Minibinder mutations against a RimI-like acetylase

The target is a bacterial ribosomal protein S18 acetylase RimI-like enzyme.

Target sequence: MEIVVNNPSPGDIGWLISIHGKLYAEQFNFDSNFEIAIAKKVLTFLEAPHTFNRLWIASTDNKRVGSIAVSLQHDQTAFVNFLLVKTQYRGYEIARKLLDKVISHSKDNDLETLRLETYSCLESARKLYSKYGFEIYKKNEAVQKYGRTFQQEFRKKTL

Starting binder: SKKLTDAQKEEVARLLEDFEHDEDNKEATVKEAKEEGLYLAVLDLLVSIYTKRIAEYKEEAAKGGKKADIYEYIANMNKAALKKAKEEQKKQ

Folding the sequences together gives this model.
């Protein structure tokens, strides 16, 4: 299976929003407010473009299978967002390739810290983040959003 | 500024971190800070932080080099944040 990781093409923004909404509803019983929240976050990401800020789409056989983004923050950290791999293509290999892309990009631009947010129900992602050295620095317990209750974790990695 | 207790200083630091890093809950953080009577203290710290960052990143950008564009971008983000924080100070 050959995985290609590219900049977005027309239609990829809509796909990214749709697949987040669909996958989270199917796997975690999140309601439609999650898709709305993702749509808002994508617009915010796009409204202040900079050459560091990158969105990547993973594809195989011209099928979109995953995504990741990274953006500069006002404290000179880089924030990782939109990491997703479609269920039938799930494995640490695709998610690893996407995260490695962000790490390499951030190192090439001399950024020293990556940050991200995740949820307690996202066990595979949390295991991957721990393996990559993303450590919890803040946690919100009993967050009630998207029709669910979960813990919200904020993690950071020093590069 | 007027004296805060050590407990109040710790609470201001927590509110500041929530404001800066928990984007999804910003409005709730502001509400909490107001209910605790600490919102102006949080805003004063934000203004100080953003002002220092603007100066630092503009100085780094002026040195030129590979990262000058990144530093200018970050300085501009802090400038926008500073403007908002000062507008909020006036409302208090």
């Amino acid at each position: 299976m050959e995985i290609v990781v590219n900049n977005p093409s027309p239609g990829d923004i809509g796909w990214l929003i749709s697949i987040h909404g669909k996958l989270y509803a199917e796997q975690f019983n999140f309601d439609s407010n999650f898709e709305i929240a993702i749509a808002k976050k994508v617009l915010t990401f796009l409204e202040a473009p900079h050459t560091f800020n990158r969105l990547w789409i993973a594809s195989t056989d011209n099928k979109r299978v995953g995504s990741i983004a990274v953006s500069l923050q006002h404290d000179q950290t880089a924030f990782v967002n939109f990491l997703l791999v479609k269920t039938q293509y799930r494995g640490y290999e695709i998610a690893r390739k996407l995260l490695d892309k962000v790490i390499s990009h951030s190192k090439d631009n001399d950024l020293e810290t990556l940050r991200l947010e995740t949820y307690s129900c996202l066990e595979s992602a949390r295991k991957l983040y721990s393996k990559y050295g993303f450590e919890i620095y803040k946690k919100n317990e009993a967050v009630q959003k998207y029709g669910r209750t979960f813990q919200q974790e904020f993690r950071k990695k020093t590069l | 500024s007027k004296k805060l207790t050590d407990a109040q200083k710790e609470e201001v630091a927590r509110l500041l971190e929530d404001f800066e890093h928990d984007e999804d809950n910003k409005e709730a953080t502001v509400k909490e800070a107001k209910e605790e009577g600490l919102y102006l203290a949080v805003l004063d710290l934000l203004v100080s932080i953003y002002t220092k960052r603007i100066a630092e990143y503009k100085e780094e950008a002026a040195k030129g080099g590979k990262k000058a564009d990144i530093y200018e971008y970050i300085a501009n983000m802090n400038k926008a944040a500073l403007k908002k924080a000062k507008e909020e100070q006036k409302k208090q």

Every structure and effect here is computed rather than measured, with outcomes drawn from comparing predicted interfaces.

Step 1 makes H21M in helix 1 and Y57V in helix 3, and the variant's predicted grip is about as tight as before. Binder His21 rests against target Arg115 and hydrogen-bonds to Tyr137, while binder Tyr57 lies against target Gln76. Both replacements only graze the target, so the contacts do not explain the tie. The starting design remains the incumbent, the best so far.

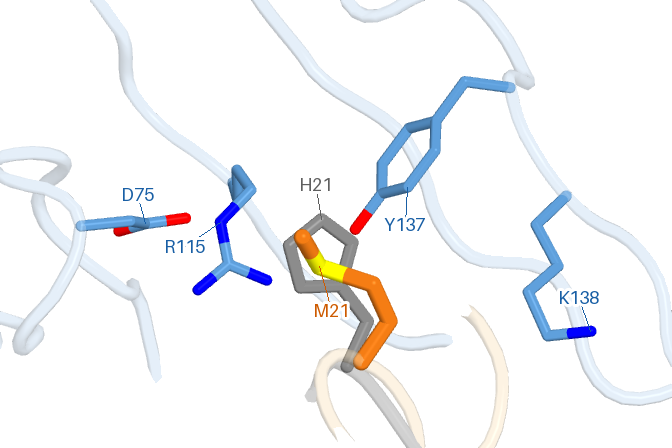
H21M near target Arg115 and Tyr137, with the old side chain gray, the new one orange and target residues blue. In every panel, a dashed line is a polar contact in that particular model; only those that persist from model to model count as bonds in the text.

Step 2 combines K66M, Y73N and N78F, and predicted binding is far weaker. In the incumbent's helix 4, Tyr73 covers target His50 and Leu72 and hydrogen-bonds to Asn53 and the Ala48 backbone. Binder Asn78 and loop residue Lys66 bond to the target backbone at His74 and Asp108, respectively. The variant cannot be placed reliably, so blaming the loss of these contacts is an inference.

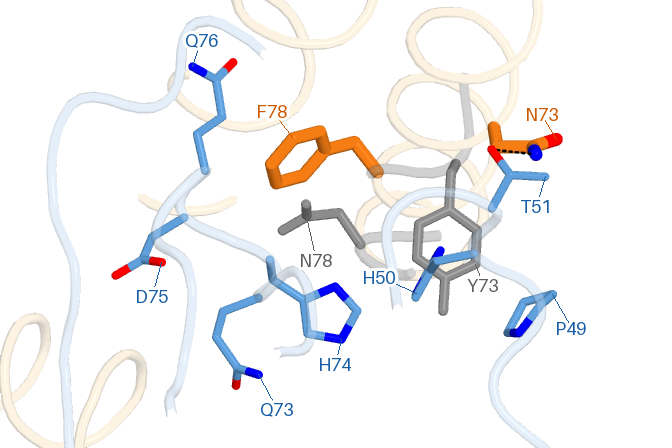
Y73N and N78F with target His50, Gln73 and His74.

In step 3, grafting E20D, D24E and D69E onto the incumbent loosens its modelled grip. Binder Asp20 still bonds to target His74. Loop residue Glu24 keeps the salt bridge to target Lys145 and gains a bond to Tyr146, but loses Lys41, while binder Glu69 switches from target His50 to Thr51. The charges are unchanged, which suggests that side-chain reach matters.

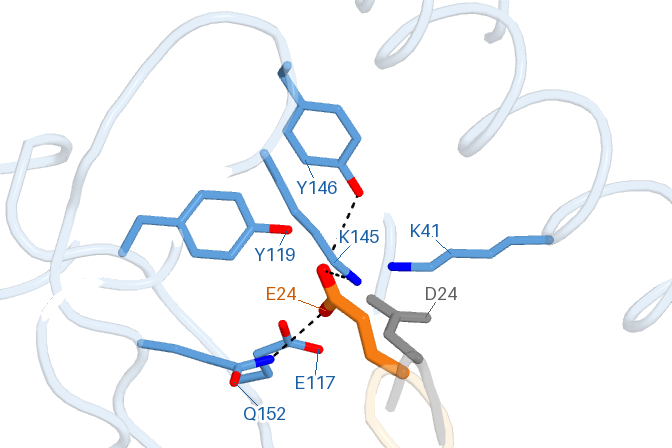
D24E among target Lys41, Glu117, Lys145 and Tyr146.

Step 4 pairs H21E with M77S, which is predicted to bind far worse than the incumbent. Binder Glu21 only brushes target Arg115 and Tyr137. In helix 4, Ser77 hydrogen-bonds to target His74 but gives up methionine's packing across Leu72, Gln73 and His74. A small polar group probably cannot replace that buried surface, though either mutation could be responsible.

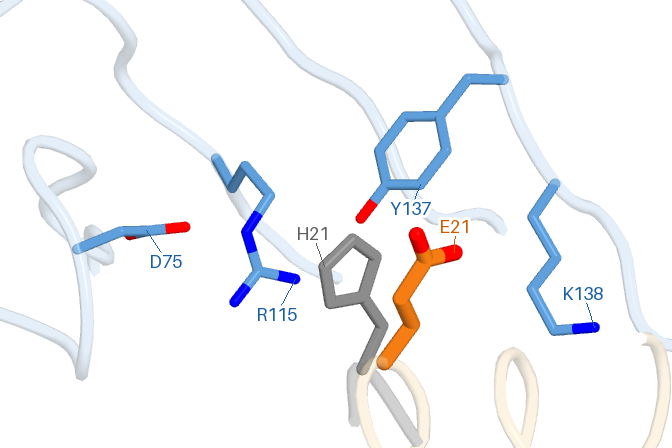
H21E beside target Asp75, Arg115 and Tyr137.

Step 5 brings K31A, L40P and I70M, and computed affinity is higher, making this the incumbent. Binder positions 31 and 40, in helices 2 and 3, have no lasting target contact. Met70 in helix 4 keeps isoleucine's contacts with target Leu72 and Asn109 and also reaches Leu111. A longer, flexible nonpolar chain may fill this patch better, although its effect is not isolated.

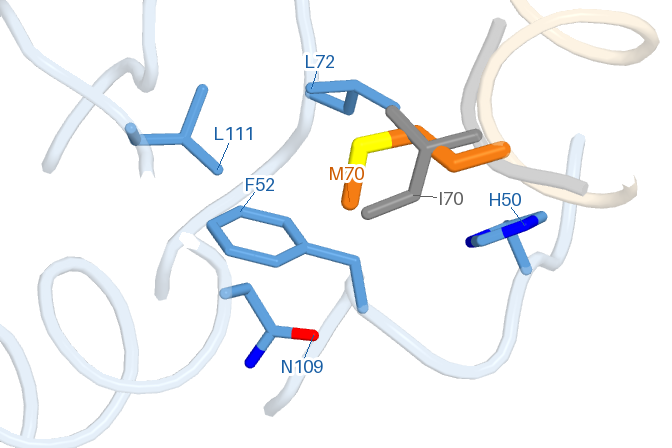
I70M with target Leu72, Asn109 and Leu111.

Step 6 tries H21Q and M77L, and the expected grip is hardly tighter or looser. Binder Gln21 hydrogen-bonds to target Arg115 and Tyr137, where histidine in this incumbent bonds to Asp75. Binder Leu77 holds target Gln73 and His74 but loses Leu72. Gains and losses may offset each other, and neither mutation is kept.

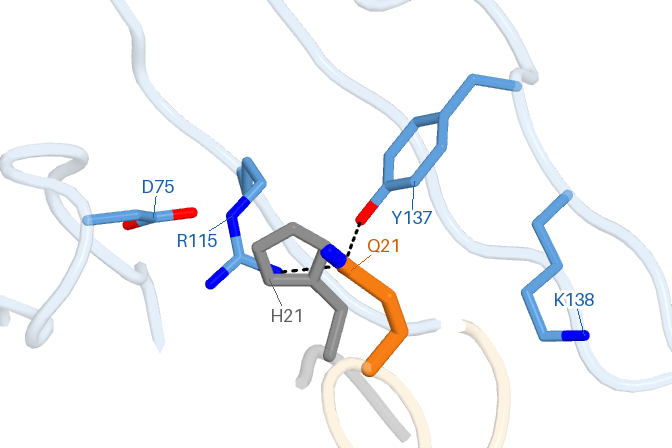
H21Q near target Asp75, Arg115 and Tyr137.

Step 7 makes H21Q, A28E and M77L, and modelled binding is about the same. Glu28 in helix 2 forms a salt bridge with target Lys145, where alanine has no steady partner. Meanwhile, binder Lys67 loses its bridge to target Asp110, possibly cancelling a benefit. The incumbent stays.

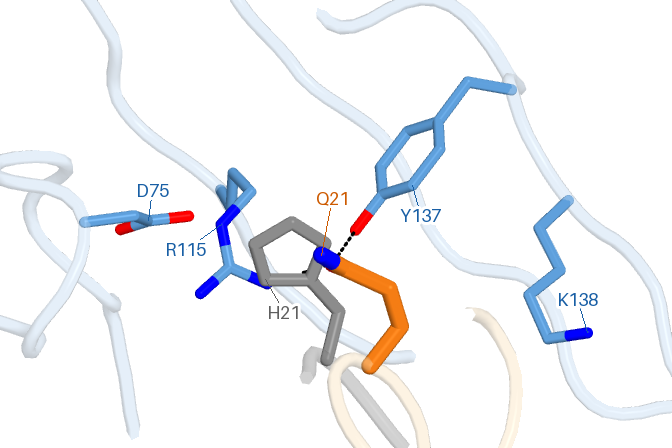
H21Q with target Arg115, Tyr137 and Lys138.

In step 8, adding E17L, I74Q and N78F greatly loosens the predicted grip. In helix 1, Leu17 trades a salt bridge with target Arg115 for packing against Lys138. Binder Gln74 puts a polar amide where isoleucine spans target Leu72, His74 and Gln76, and binder Phe78 cannot reproduce asparagine's bond to the target backbone. These helix 4 changes are plausible causes, but neither is tested alone.

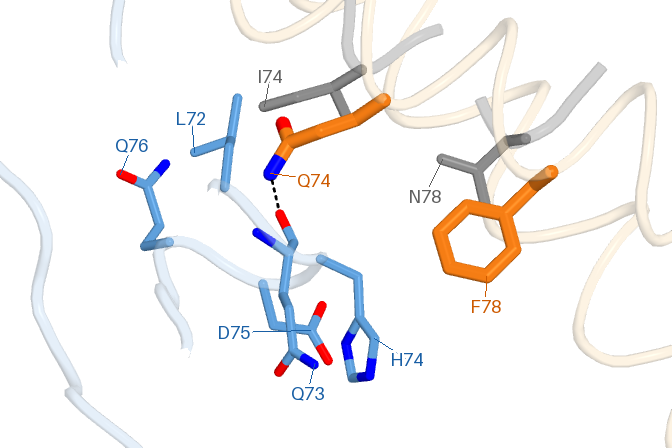
I74Q and N78F along target Leu72 to Gln76.

Step 9 introduces A28E, E36K and E56K, which is modelled to bind better and becomes the incumbent. Binder Glu28 again pairs with target Lys145, while positions 36 and 56, in helices 2 and 3, stay out of steady contact. The same bridge accompanies a tie in step 7, so the gain may also depend on overall charge or on keeping binder His21 and Met77.

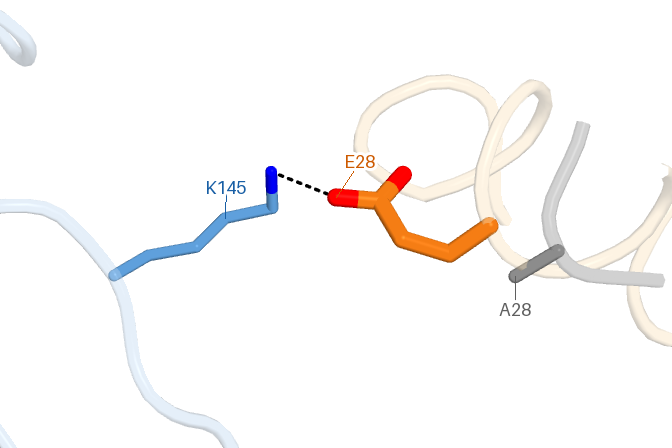
A28E and target Lys145.

Step 10 tests H21Q, K58E and M77L, and computed affinity seems unchanged. Binder Gln21 preserves the bond to target Tyr137, and binder Leu77 still meets target Gln73 and His74, so both look like workable substitutes. Position 58 in helix 3 has no regular partner with either charge. Nothing is carried forward.

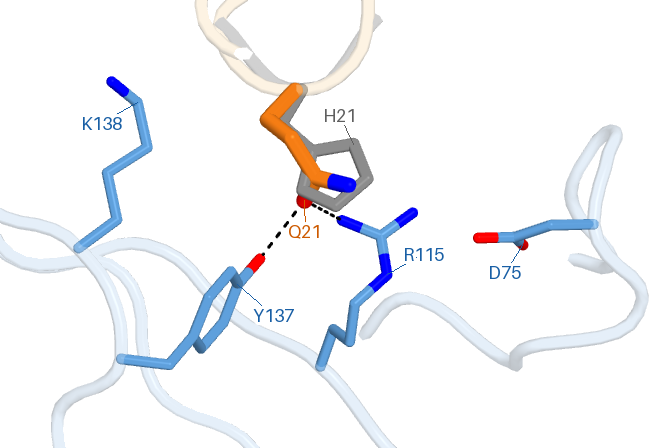
H21Q beside target Arg115 and Tyr137.

Step 11 makes E17W, K67I and Y73F, and the variant's modelled grip is far looser. Binder Phe73 still lies on target His50 and Leu72 but lacks the hydroxyl for bonding to Ala48 and Asn53. Binder Ile67 forfeits the salt bridge to target Asp110. Bulky Trp17 spreads onto target Tyr137, Lys138 and Phe154, perhaps displacing binder His21, which loses its hold on that tyrosine.

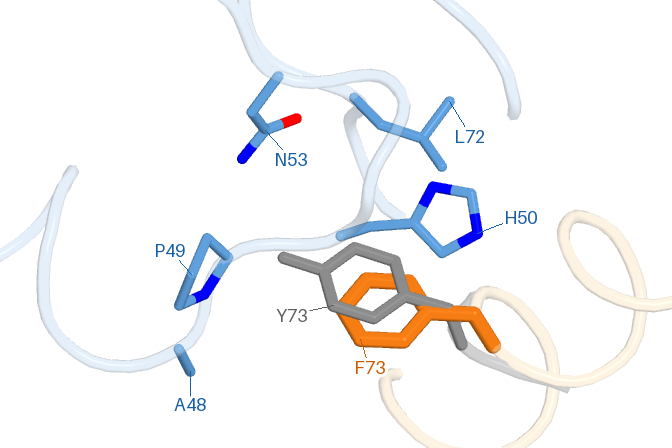
Y73F among target Ala48, His50, Asn53 and Leu72.

Step 12 combines D22N, D69M and M77Y, and expected binding is much weaker. In the binder's loop, Asn22 removes a like charge near target Glu117 but loses the bond to Asn140. Binder Met69 gives up the bond to target His50. Binder Tyr77 misses target Leu72, and its bulk may disturb nearby binder Tyr73, whose bond to target Asn53 disappears.

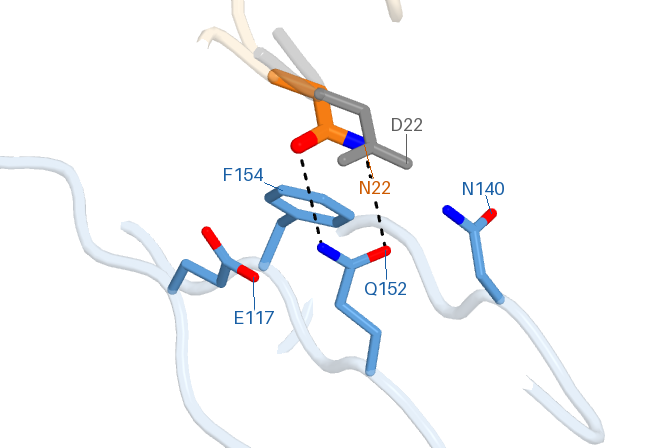
D22N with target Glu117, Asn140, Gln152 and Phe154.

In step 13, putting E17G, Y50F and I74V into the incumbent sharply loosens its computed grip. Binder Gly17 scarcely reaches target Lys138, and Phe50 in helix 3 loses tyrosine's contact with target His74. Binder Val74 keeps isoleucine's partners with a smaller side chain. Thinner packing, and glycine's tendency to destabilize helices, may both contribute.

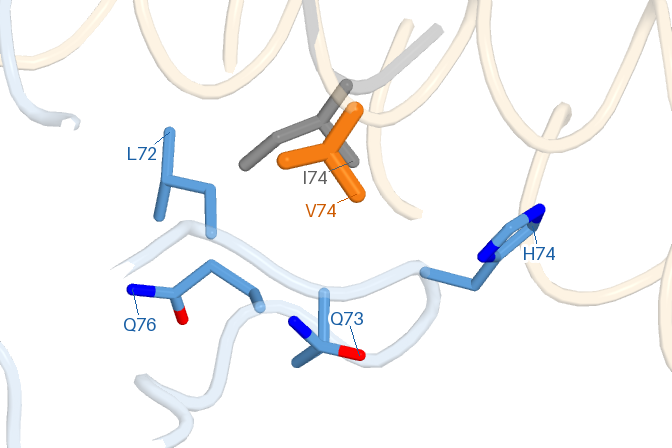
I74V against target Leu72, His74 and Gln76.

Step 14 tries H21Q, G65T and M77L, which is predicted to bind about as well as the incumbent and is not kept. Binder loop position 65 stays off the interface. Binder Gln21 bonds to target Arg115 and Tyr137, and binder Leu77 retains most of methionine's partners, again suggesting that this pair is tolerated.

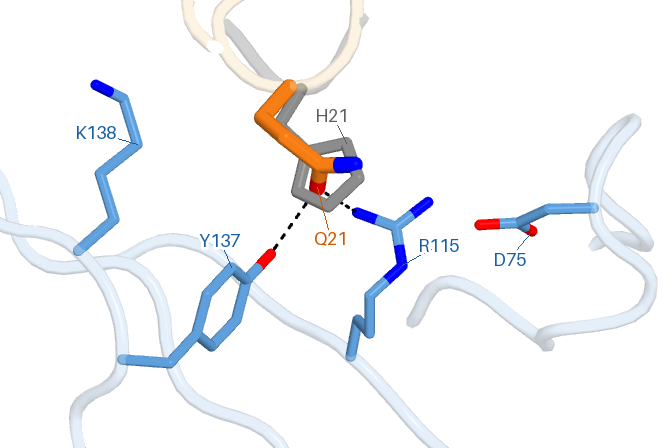
H21Q among target Arg115, Tyr137 and Lys138.

Step 15 brings K66R, Y71F and N78G, and modelled affinity is far lower. Binder Arg66 gains a salt bridge to target Asp110 and a bond to the Asp108 backbone, while either ring at binder position 71 only skims target Gln76. Binder Gly78 loses both packing and hydrogen bonding with target His74 and may weaken helix 4. It is the likeliest cause, since every variant replacing Asn78 fares badly.

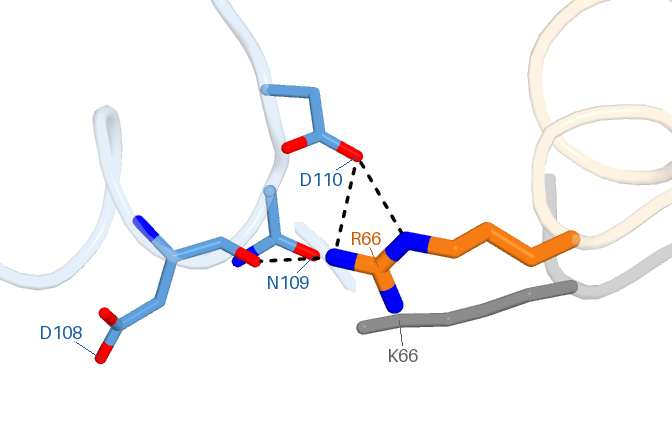
K66R near target Asp108, Asn109 and Asp110.

Step 16 pairs E17L with M77L, and the predicted grip is tighter, so both are kept. Binder Leu17 lies against target Lys138 as glutamate does, perhaps suiting the lysine's nonpolar stem better. Binder Leu77 holds target Gln73 and His74 without Leu72, and binder His21 gains a bond to target Arg115. Earlier M77L variants tie but all carry H21Q, so credit cannot be assigned. The result does suggest that step 8 suffers mainly from its helix 4 mutations.

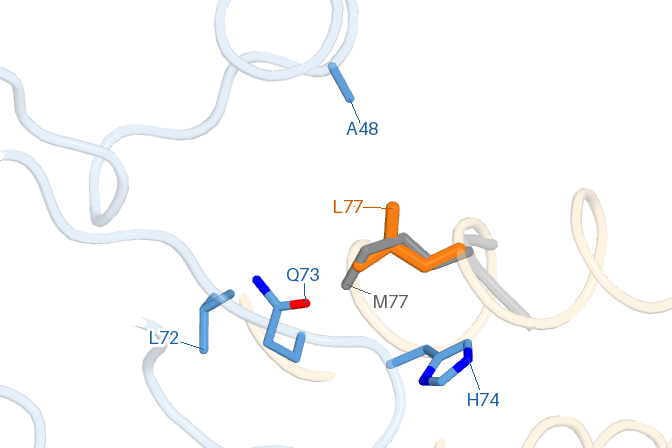
M77L with target Leu72, Gln73 and His74.

The best design carries E17L, A28E, K31A, E36K, L40P, E56K, I70M and M77L. Its interface is modelled with confidence, and it is predicted to bind far better than the start.

Final binder: SKKLTDAQKEEVARLLLDFEHDEDNKEETVAEAKEKGLYPAVLDLLVSIYTKRIAKYKEEAAKGGKKADMYEYIANLNKAALKKAKEEQKKQ

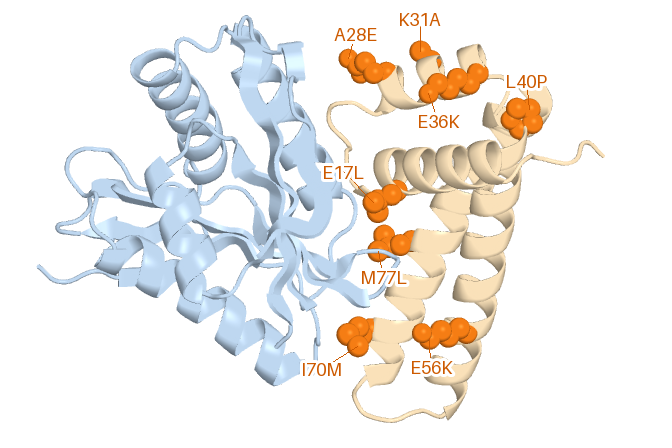
The final complex, with the target pale blue, the binder pale orange and side chains that differ from the start as orange spheres.

The predictions favor a binder whose helix 4 lays nonpolar side chains, here Met70, Ile74 and Leu77, along target Leu72 to Gln76. Around them, they favor hydrogen bonds from binder Asp69 to target His50, from binder Tyr73 to target Ala48 and Asn53, and from binder Asn78 to the target's His74 backbone.

On the other patch, they favor binder Leu17 and Asp18 against target Lys138, and histidine or possibly glutamine at binder position 21 for target Arg115 and Tyr137. The binder's acidic Asp22, Asp24 and Glu28 meet target Asn140, Lys41 and Lys145, respectively.

Because the mutations come in groups, the cautions are inferences: avoid removing the hydrogen-bonding groups of binder Tyr73 or Asn78, making position 74 smaller or polar, placing serine or tyrosine at 77, altering the reach of the interface acids, or putting glycine into the contacting helices.